# Antibody Fv design against a DUF3240 domain-containing protein

The target is a DUF3240 domain-containing protein from Gammaproteobacteria.

Target sequence: MTKVLLVLITPPELEEPLIDWLLERDGISGFTGLPAYGHSREHGGYSLLEQVSGRQRRAIFLVQTEAESARSLLDALHTEMSGAGLHYWVMPLIESGRLD

Starting Fv, numbered sequentially along each chain: VH: QVQLQQSDAELVKPGASVKISCKASGYTFKVYFIHWVKQKPEQGLEWIGYILPYNGLTKYNEKFKGKATLTADKSSSTAYMQLNSLTSEDSAVYFCKMSSAGYWGQGTTLTVSS VL: DIVMTQSQKFMSTSLGNRVSVTCKASQNIENYLAWFQQKPGQSPKTLIYSASRRFSGVPDRFTGSGSGTDFTLTINNVQSEDLAEYFCQQNYEPPFTFGGGTKLEIK

Predicted complex (target, then binder):
Amino acid sequence: MTKVLLVLITPPELEEPLIDWLLERDGISGFTGLPAYGHSREHGGYSLLEQVSGRQRRAIFLVQTEAESARSLLDALHTEMSGAGLHYWVMPLIESGRLD
Amino acid sequence: QVQLQQSDAELVKPGASVKISCKASGYTFKVYFIHWVKQKPEQGLEWIGYILPYNGLTKYNEKFKGKATLTADKSSSTAYMQLNSLTSEDSAVYFCKMSSAGYWGQGTTLTVSS
Amino acid sequence: DIVMTQSQKFMSTSLGNRVSVTCKASQNIENYLAWFQQKPGQSPKTLIYSASRRFSGVPDRFTGSGSGTDFTLTINNVQSEDLAEYFCQQNYEPPFTFGGGTKLEIK
């Protein structure tokens, strides 16, 4: 079973809906959220302040899961939230664990 | 089972407004975008916009800004599209659909006639 | 706006044949493309999303391929119920534009 890190990068307006959406999914034990900034060569979605600064406010969700589950989540996101500014990466995990 | 049930066909006069409803069932309404699509005979399909019922977030095709207004009522699981200042060019079948590539409503035929 | 072009407005085929419906985007849209089927008198149905993924309940004789700008919907072993119009739509960026459609007729 291959463990991966699914990284979801979202505009702030989608942060809360995406949390609720993720919590409805079977096979997710949890995820971690981070505030972030993004930079893009495509400026079409920038506010005036963002156009001046070159930074877009983002939220990042780190979802550790199995590769099959990540594929299933991405298929659902692609049909359900496509075109709303949600981006993703899938990264292999060499090792993960708890220190307790 | 996911189902989107739209309101009945409308016959209206030029200059009027109409509000088309799209009632959803079989899924968690508030977390999925509702898209609206216009279909004219022989002219194909045009994307009007979407709404996220969770927070009212909308995006519109520029062609429909001022023409269409999208709203949603989470308590009734119903999305609405209001079309203003109707002309014969607005005569079409209008669809709601769940997500960008999901289930479609049955369509609502709008006829604008004097 | 991203222009989606389906160069064939009409296609004719016979039962059991293989047909391909093409769709071209005016810019790179990665795999953010869906295919829809609309039978006469019905609302559209989703066939393919993410360029190549079949929607729930869609027979495996429907396959999608391509990425970037050039996309193909392939129908193997055409059945009489496949008489329909087929549309592509990009969902890469708003406005989410549709192709002009391809009507499939069965001889």

All structures and binding effects here are model predictions, and experiments might show something different.

## Contacts along the target's Asp75–Met81 helix

Trial 1 makes light-chain p.Arg53Lys in CDR-L2. The arginine packs against target Asp75 and forms a salt bridge with it, but also lies near the positively charged target Arg71. For this variant, the predicted affinity improves. Lysine keeps the bridge without the close approach to Arg71, so reduced repulsion is a likely reason, although contacts elsewhere also shift. The variant becomes the current lead.

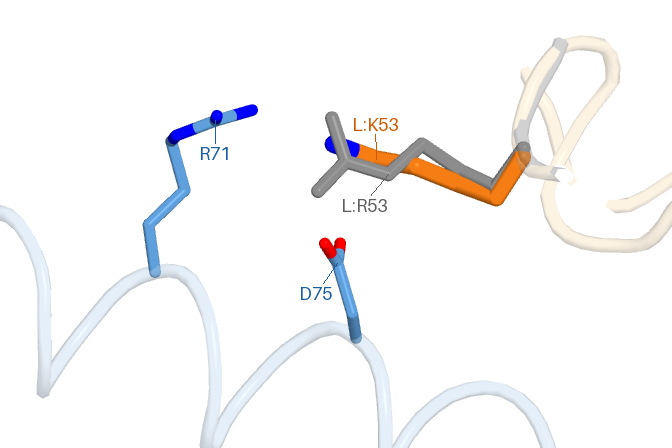
Light-chain p.Arg53Lys near target Arg71 and Asp75, with the old binder overlaid on the new pose, the old side chain gray, the new one orange and target residues blue. Here and below, any dashes link polar atoms that lie close in one sampled model; a bond that most other predictions lack is treated as absent in the text.

Trial 2 combines heavy-chain p.Lys30Asn, p.Phe33Trp and p.Ala101Leu. In CDR-H1, Lys30 pairs with target Asp20 and Phe33 rests on target Met81, while Ala101 in CDR-H3 grazes target Thr79. If these edits are engineered in, the target is expected to find the Fv a far looser partner. No reliable pose emerges. Lost charge or added bulk could be responsible, and all three edits are discarded.

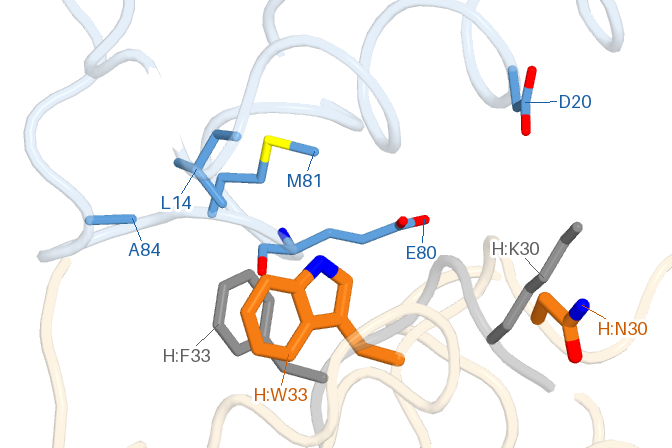
Heavy-chain p.Phe33Trp and p.Lys30Asn with target Asp20, Glu80, Met81 and Ala84.

Trial 3 makes heavy-chain p.Ser99Glu in CDR-H3, where serine lies against target Glu80 and hydrogen-bonds to it. The computed binding verdict is strongly unfavorable. The complex cannot be modelled with confidence, plausibly because the edit brings two negative carboxylates together. Serine stays.

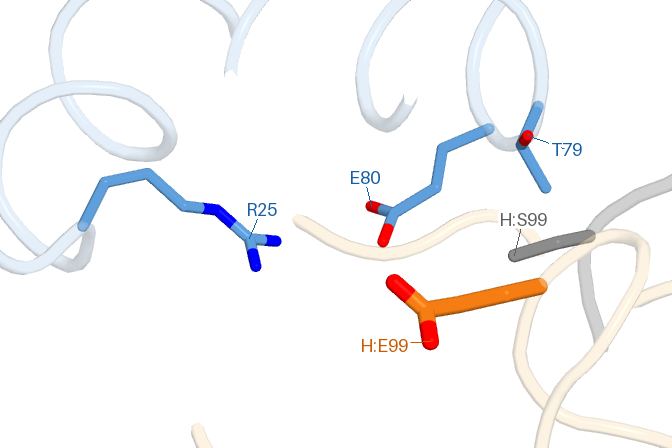
Heavy-chain p.Ser99Glu with target Arg25, Thr79 and Glu80.

## Aromatic residues of the heavy chain

Trial 4 makes heavy-chain p.Tyr50Phe in CDR-H2. The tyrosine hydrogen-bonds to the backbone of target Gly83, in the loop following the helix. Predicted affinity rises for this variant. Phenylalanine gives up the bond and packs against target Gly83 and Ala84. These small residues offer a surface that seems to suit a plain ring better than a hydroxyl-bearing one. The edit joins the current lead.

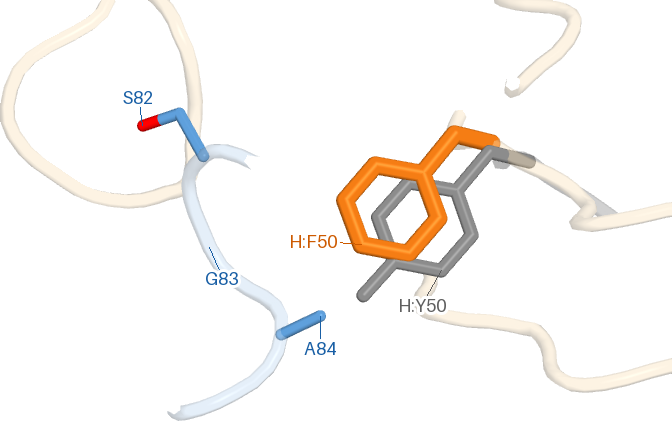
Heavy-chain p.Tyr50Phe with target Ser82, Gly83 and Ala84.

Trial 5 combines heavy-chain p.Tyr32Gln, p.Phe33Trp and p.Lys59His. Tyr32 packs on target Trp21 and Glu80 and hydrogen-bonds to target Glu24 and Arg25. Phe33 covers target Glu80, Met81 and Ala84, and Lys59 bonds to the target's Gly83 backbone. With these edits, the target should find a much looser partner, according to the model. No dependable pose is found, and the set is dropped. Trp33 also appears in trial 2, which makes it suspect, but neither trial isolates it.

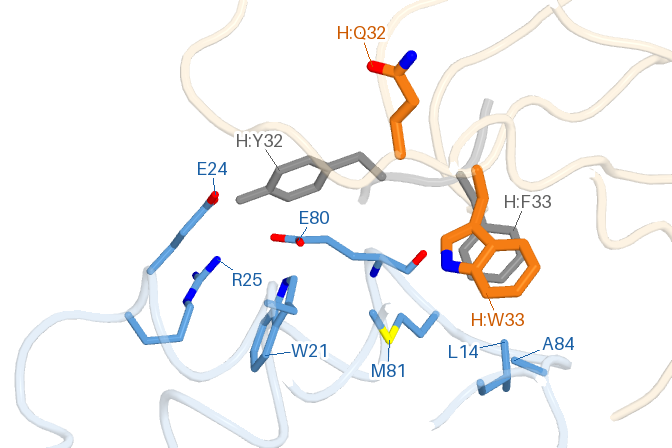
Heavy-chain p.Phe33Trp and p.Tyr32Gln with target Trp21, Glu24, Arg25, Glu80, Met81 and Ala84.

Trial 6 makes heavy-chain p.Tyr54Asp in CDR-H2. The tyrosine lies across Glu16, Pro17 and Asp20 of another target helix and hydrogen-bonds to Asp20. Here the predicted verdict on binding is sharply unfavorable. Aspartate retains only the Pro17 packing and sets a negative charge beside Asp20. Lost surface and repulsion probably both contribute, and tyrosine is kept.

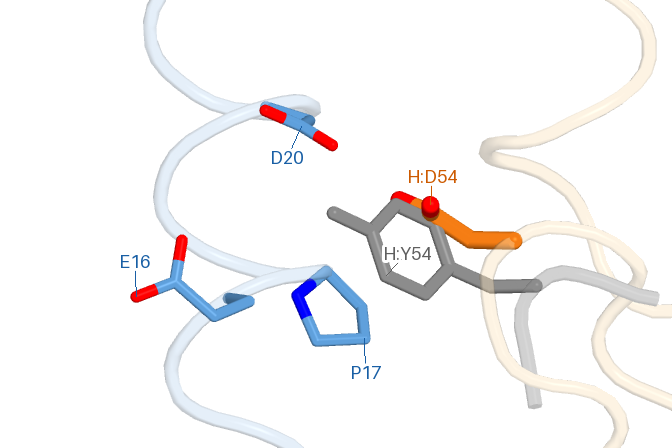
Heavy-chain p.Tyr54Asp with target Glu16, Pro17 and Asp20.

## The CDR3 loops and CDR-H1

Trial 7 makes light-chain p.Tyr92Leu in CDR-L3, where tyrosine only brushes target Ser82. For this variant, the computed affinity holds steady. Leucine is equally peripheral, which may explain the tolerance, although heavy-chain Ser99 loses its hydrogen bond to target Glu80. The current lead is unchanged.

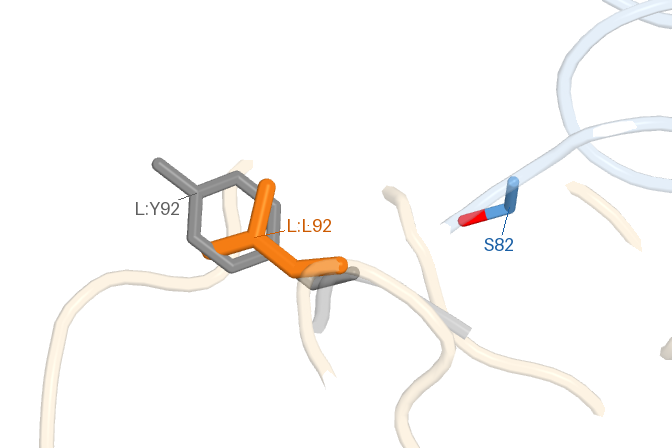
Light-chain p.Tyr92Leu beside target Ser82.

Trial 8 makes heavy-chain p.Ala101Val, at a residue that now packs on target Thr79. If valine is built in, the target is predicted to find an essentially unchanged partner. Valine touches the same threonine, so its extra methyl groups appear to fit while adding little. The bond from heavy-chain Ser99 to target Glu80 again disappears. The edit is not adopted here.

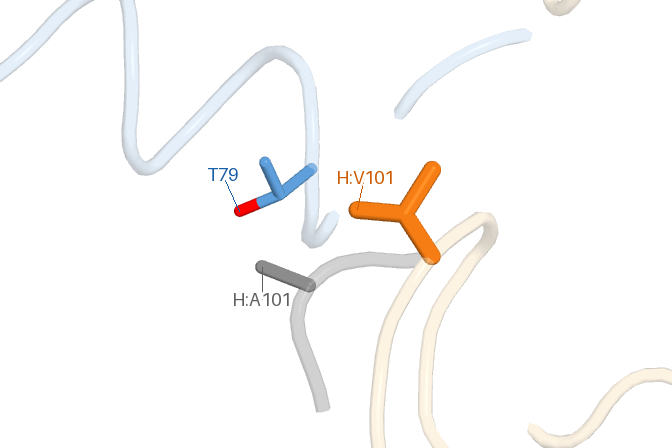
Heavy-chain p.Ala101Val beside target Thr79.

Trial 9 makes heavy-chain p.Tyr32Phe. The tyrosine packs on target Trp21 and Glu80 and bonds to target Glu24 and Arg25. The modelled binding verdict is unfavorable. Phenylalanine preserves the packing but loses both bonds, suggesting that the hydroxyl is useful beside these charged residues. The heavy-chain Ser99 bond also goes, but its loss was tolerated in trials 7 and 8. Tyrosine remains.

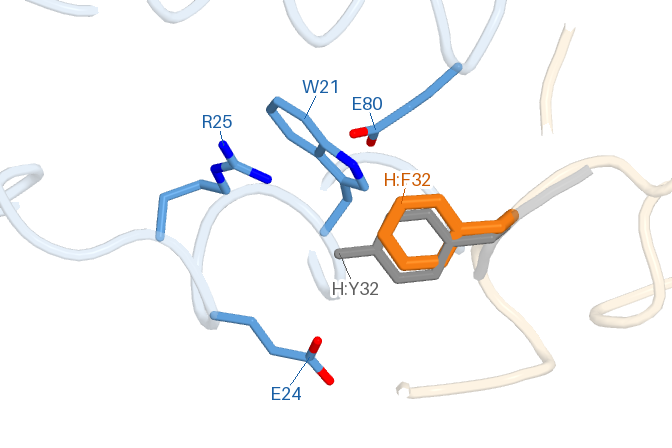
Heavy-chain p.Tyr32Phe with target Trp21, Glu24, Arg25 and Glu80.

Trial 10 makes heavy-chain p.Phe33Tyr, at the ring covering target Glu80, Met81 and Ala84. Predicted affinity declines steeply, and no trustworthy pose is obtained. Since only a hydroxyl is added, the site probably lacks room for a larger ring or a partner for a polar group. Tight space would also fit both Trp33 variants. Phenylalanine stays.

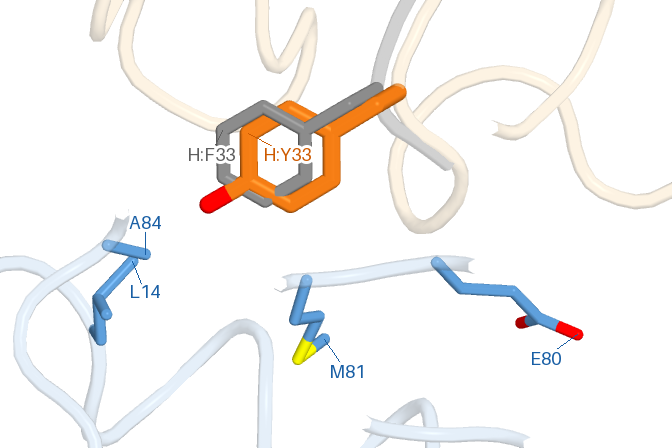
Heavy-chain p.Phe33Tyr with target Leu14, Glu80, Met81 and Ala84.

Trial 11 combines heavy-chain p.Leu57Thr with light-chain p.Tyr32Phe and p.Asn91Gly. Leu57 packs on target Glu13. Tyr32 packs on and hydrogen-bonds to target His78, while Asn91 bonds to the His78 backbone and, through its own backbone, to target Ser82. With this set, the target is expected to find a far looser partner. Thr57 scarcely reaches Glu13, and both bonds to His78 vanish, although Phe32 still packs there and Gly91 keeps the Ser82 bond. The losses may add up, and none of the edits is retained.

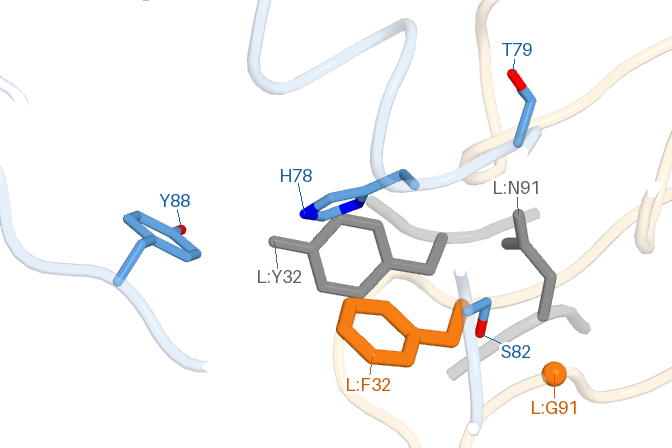
Light-chain p.Asn91Gly and p.Tyr32Phe with target His78, Thr79, Ser82 and Tyr88.

Trial 12 makes heavy-chain p.Phe29Ser in CDR-H1, where phenylalanine has no consistent target contact. Looking at this edit, the predicted binding verdict is favorable. Serine hydrogen-bonds to target Glu24, as does the backbone of heavy-chain Lys30, and heavy-chain Val31 and Leu57 gain packing on target Pro17 and Leu14, respectively. Meanwhile heavy-chain Thr28 releases Glu24, and Lys30 loses its salt bridge to target Asp20. The small polar residue seems to let the loop settle differently against the helix. This becomes the current lead.

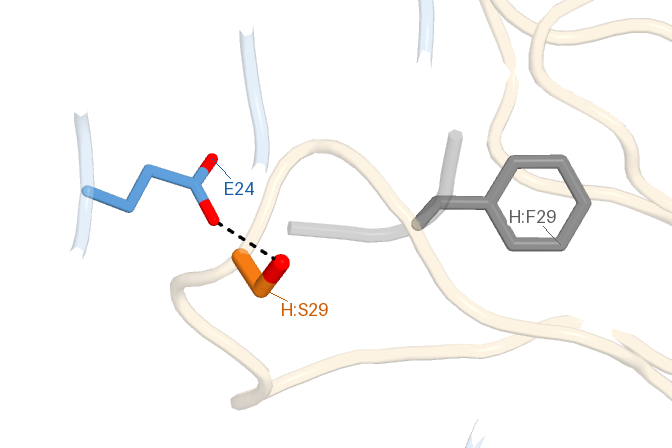
Heavy-chain p.Phe29Ser beside target Glu24, with the old binder overlaid on the new pose.

## Around target His78 and the Ser82–Ala84 loop

Trial 13 combines light-chain p.Tyr32Phe, p.Lys53Ala and p.Asn91Asp. Tyr32 packs on target His78, Lys53 pairs with target Asp75, and the Asn91 backbone bonds to target Ser82. For this variant, the modelled affinity declines. The pose shifts: Phe32 meets target His87, Asp91 packs on target Gly83, and Ala53 makes no steady contact. Heavy-chain Tyr27 and Ser29 gain bonds to target Glu80, but heavy-chain Phe50 and Asn55 lose their contacts. No single edit can be blamed, and the set is dropped.

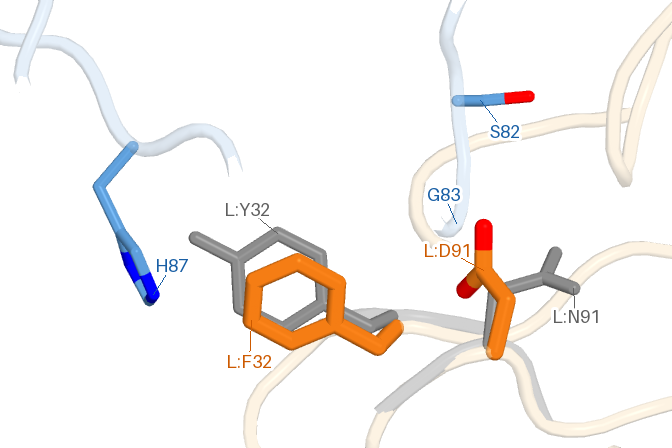
Light-chain p.Asn91Asp and p.Tyr32Phe with target Ser82, Gly83 and His87, the old binder overlaid on the new pose.

Trial 14 makes heavy-chain p.Phe50Ile, replacing the ring that lies on target Gly83 and Ala84. If isoleucine is introduced, the target is predicted to find a looser partner. The shorter, branched side chain makes no lasting contact, and new light-chain packing apparently does not compensate. Hydrophobicity alone seems insufficient without the ring's reach and flat face. Phenylalanine is kept.

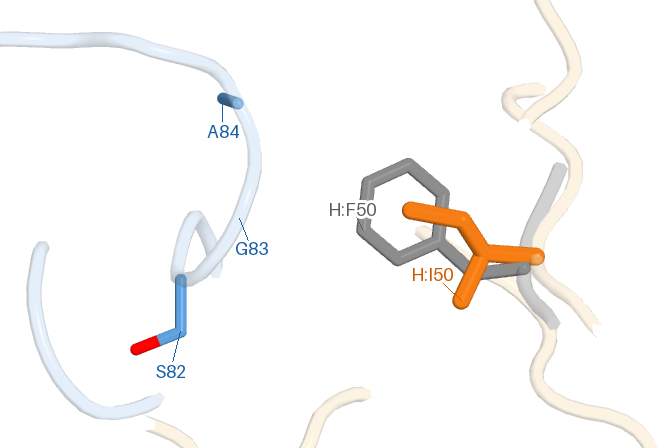
Heavy-chain p.Phe50Ile with target Ser82, Gly83 and Ala84.

Trial 15 combines heavy-chain p.Ser99Asn and p.Ala101Val with light-chain p.Tyr92Leu. In the current lead, Ser99 bonds to the backbone of target Glu80, Ala101 has no steady contact, and Tyr92 brushes target Ser82. The computed binding verdict is favorable. Asn99 packs on Glu80 without bringing a negative charge, Val101 packs on target Thr79 and forms a backbone-to-backbone bond with it, and Leu92 remains peripheral. A closer CDR-H3 fit is a plausible reason. Val101 and Leu92 were each neutral in an earlier lead, but Asn99 is never tested alone, so credit belongs to the combination. All three are carried forward.

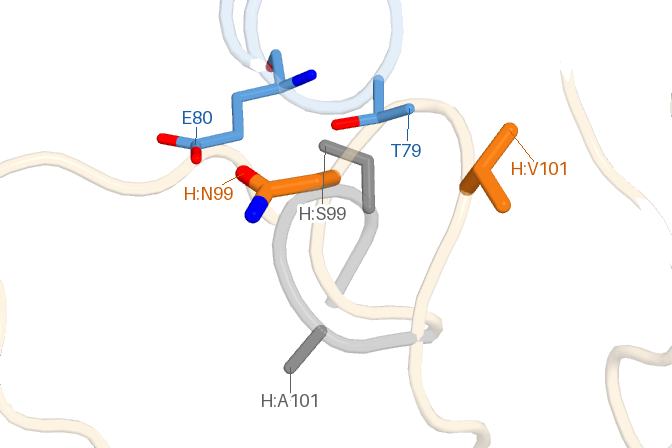
Heavy-chain p.Ser99Asn and p.Ala101Val with target Thr79 and Glu80.

## CDR-L2 and the CDR1 loops

Trial 16 makes light-chain p.Lys53Asn, at the salt bridge to target Asp75. Predicted affinity holds steady for this variant. Asparagine makes no consistent contact, so the bridge appears dispensable. This fits the idea that trial 1 helped by easing repulsion from target Arg71. The current lead keeps lysine.

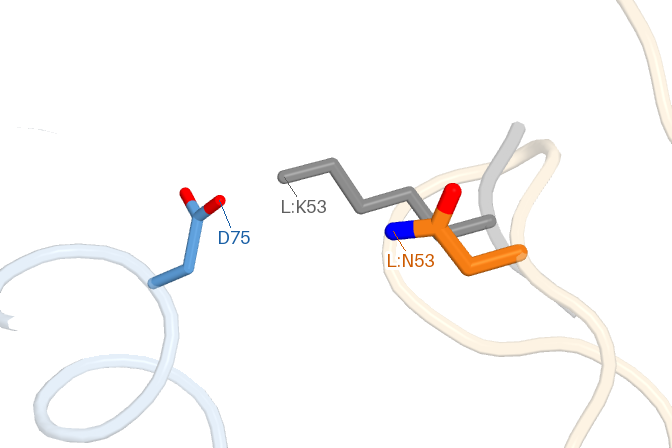
Light-chain p.Lys53Asn near target Asp75.

Trial 17 makes heavy-chain p.Tyr27Leu in CDR-H1, where tyrosine just reaches target Glu80. With leucine installed, the target is expected to find much the same partner. The marginal contact disappears, as does the hydrogen bond from light-chain Tyr32 to target His78, suggesting that neither is essential. The edit is not taken up.

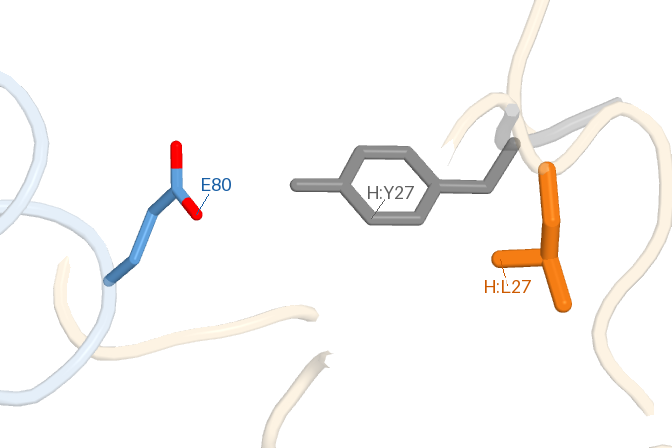
Heavy-chain p.Tyr27Leu near target Glu80.

Trial 18 combines heavy-chain p.Val31Trp with light-chain p.Tyr32Ser and p.Asn91His. Val31 packs on target Pro17 and Trp21, Tyr32 packs on and bonds to target His78, and the Asn91 backbone bonds to target Ser82. The predicted binding verdict is strongly unfavorable. Trp31 touches the same residues as valine, but Ser32 loses His78, His91 only skims target Ser82 and Gly83, and heavy-chain Lys30 loses its backbone bond to target Glu24. Crowding and lost light-chain contacts could both matter. The set is discarded.

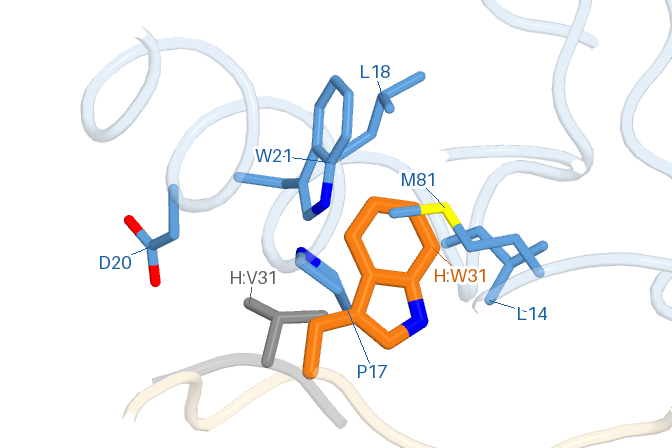
Heavy-chain p.Val31Trp with target Pro17, Asp20, Trp21 and Met81.

## The interface as a whole

The best design comes from trial 15. It carries heavy-chain p.Phe29Ser, p.Tyr50Phe, p.Ser99Asn and p.Ala101Val, with light-chain p.Arg53Lys and p.Tyr92Leu. Its interface is modelled confidently, and its predicted binding is far better than that of the starting Fv.

Final sequence: VH: QVQLQQSDAELVKPGASVKISCKASGYTSKVYFIHWVKQKPEQGLEWIGFILPYNGLTKYNEKFKGKATLTADKSSSTAYMQLNSLTSEDSAVYFCKMNSVGYWGQGTTLTVSS VL: DIVMTQSQKFMSTSLGNRVSVTCKASQNIENYLAWFQQKPGQSPKTLIYSASKRFSGVPDRFTGSGSGTDFTLTINNVQSEDLAEYFCQQNLEPPFTFGGGTKLEIK

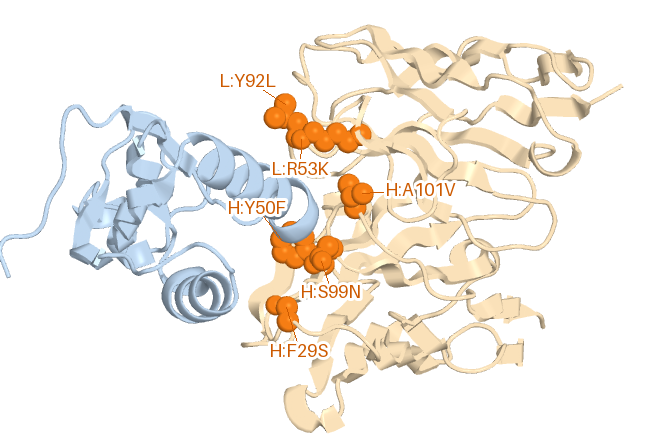
The whole final complex, with the target pale blue, the binder pale orange and side chains that differ from the start as orange spheres.

The predictions favor aromatic rings matched to their surroundings. Heavy-chain positions 33 and 50 prefer phenylalanine over target Met81, Gly83 and Ala84. Heavy-chain Tyr54 suits target Glu16, Pro17 and Asp20. Tyrosine is also preferred to phenylalanine at heavy-chain 32, although it is not among the final model's steady contacts.

Around these rings, the predictions favor a small hydrogen-bond donor at heavy-chain 29 for target Glu24, and compact, uncharged CDR-H3 residues against target Thr79 and Glu80. Light-chain Tyr32 and Asn91, at target His78 and Ser82, are sensible to keep, though they were changed only in combinations. Light-chain 53 does better with lysine than arginine and tolerates asparagine, while light-chain 92 and heavy-chain 27 accept leucine.

The predictions argue against acidic side chains facing target Asp20 or Glu80, a larger or more polar ring at heavy-chain 33, and trading the ring at heavy-chain 50 for a shorter, branched side chain.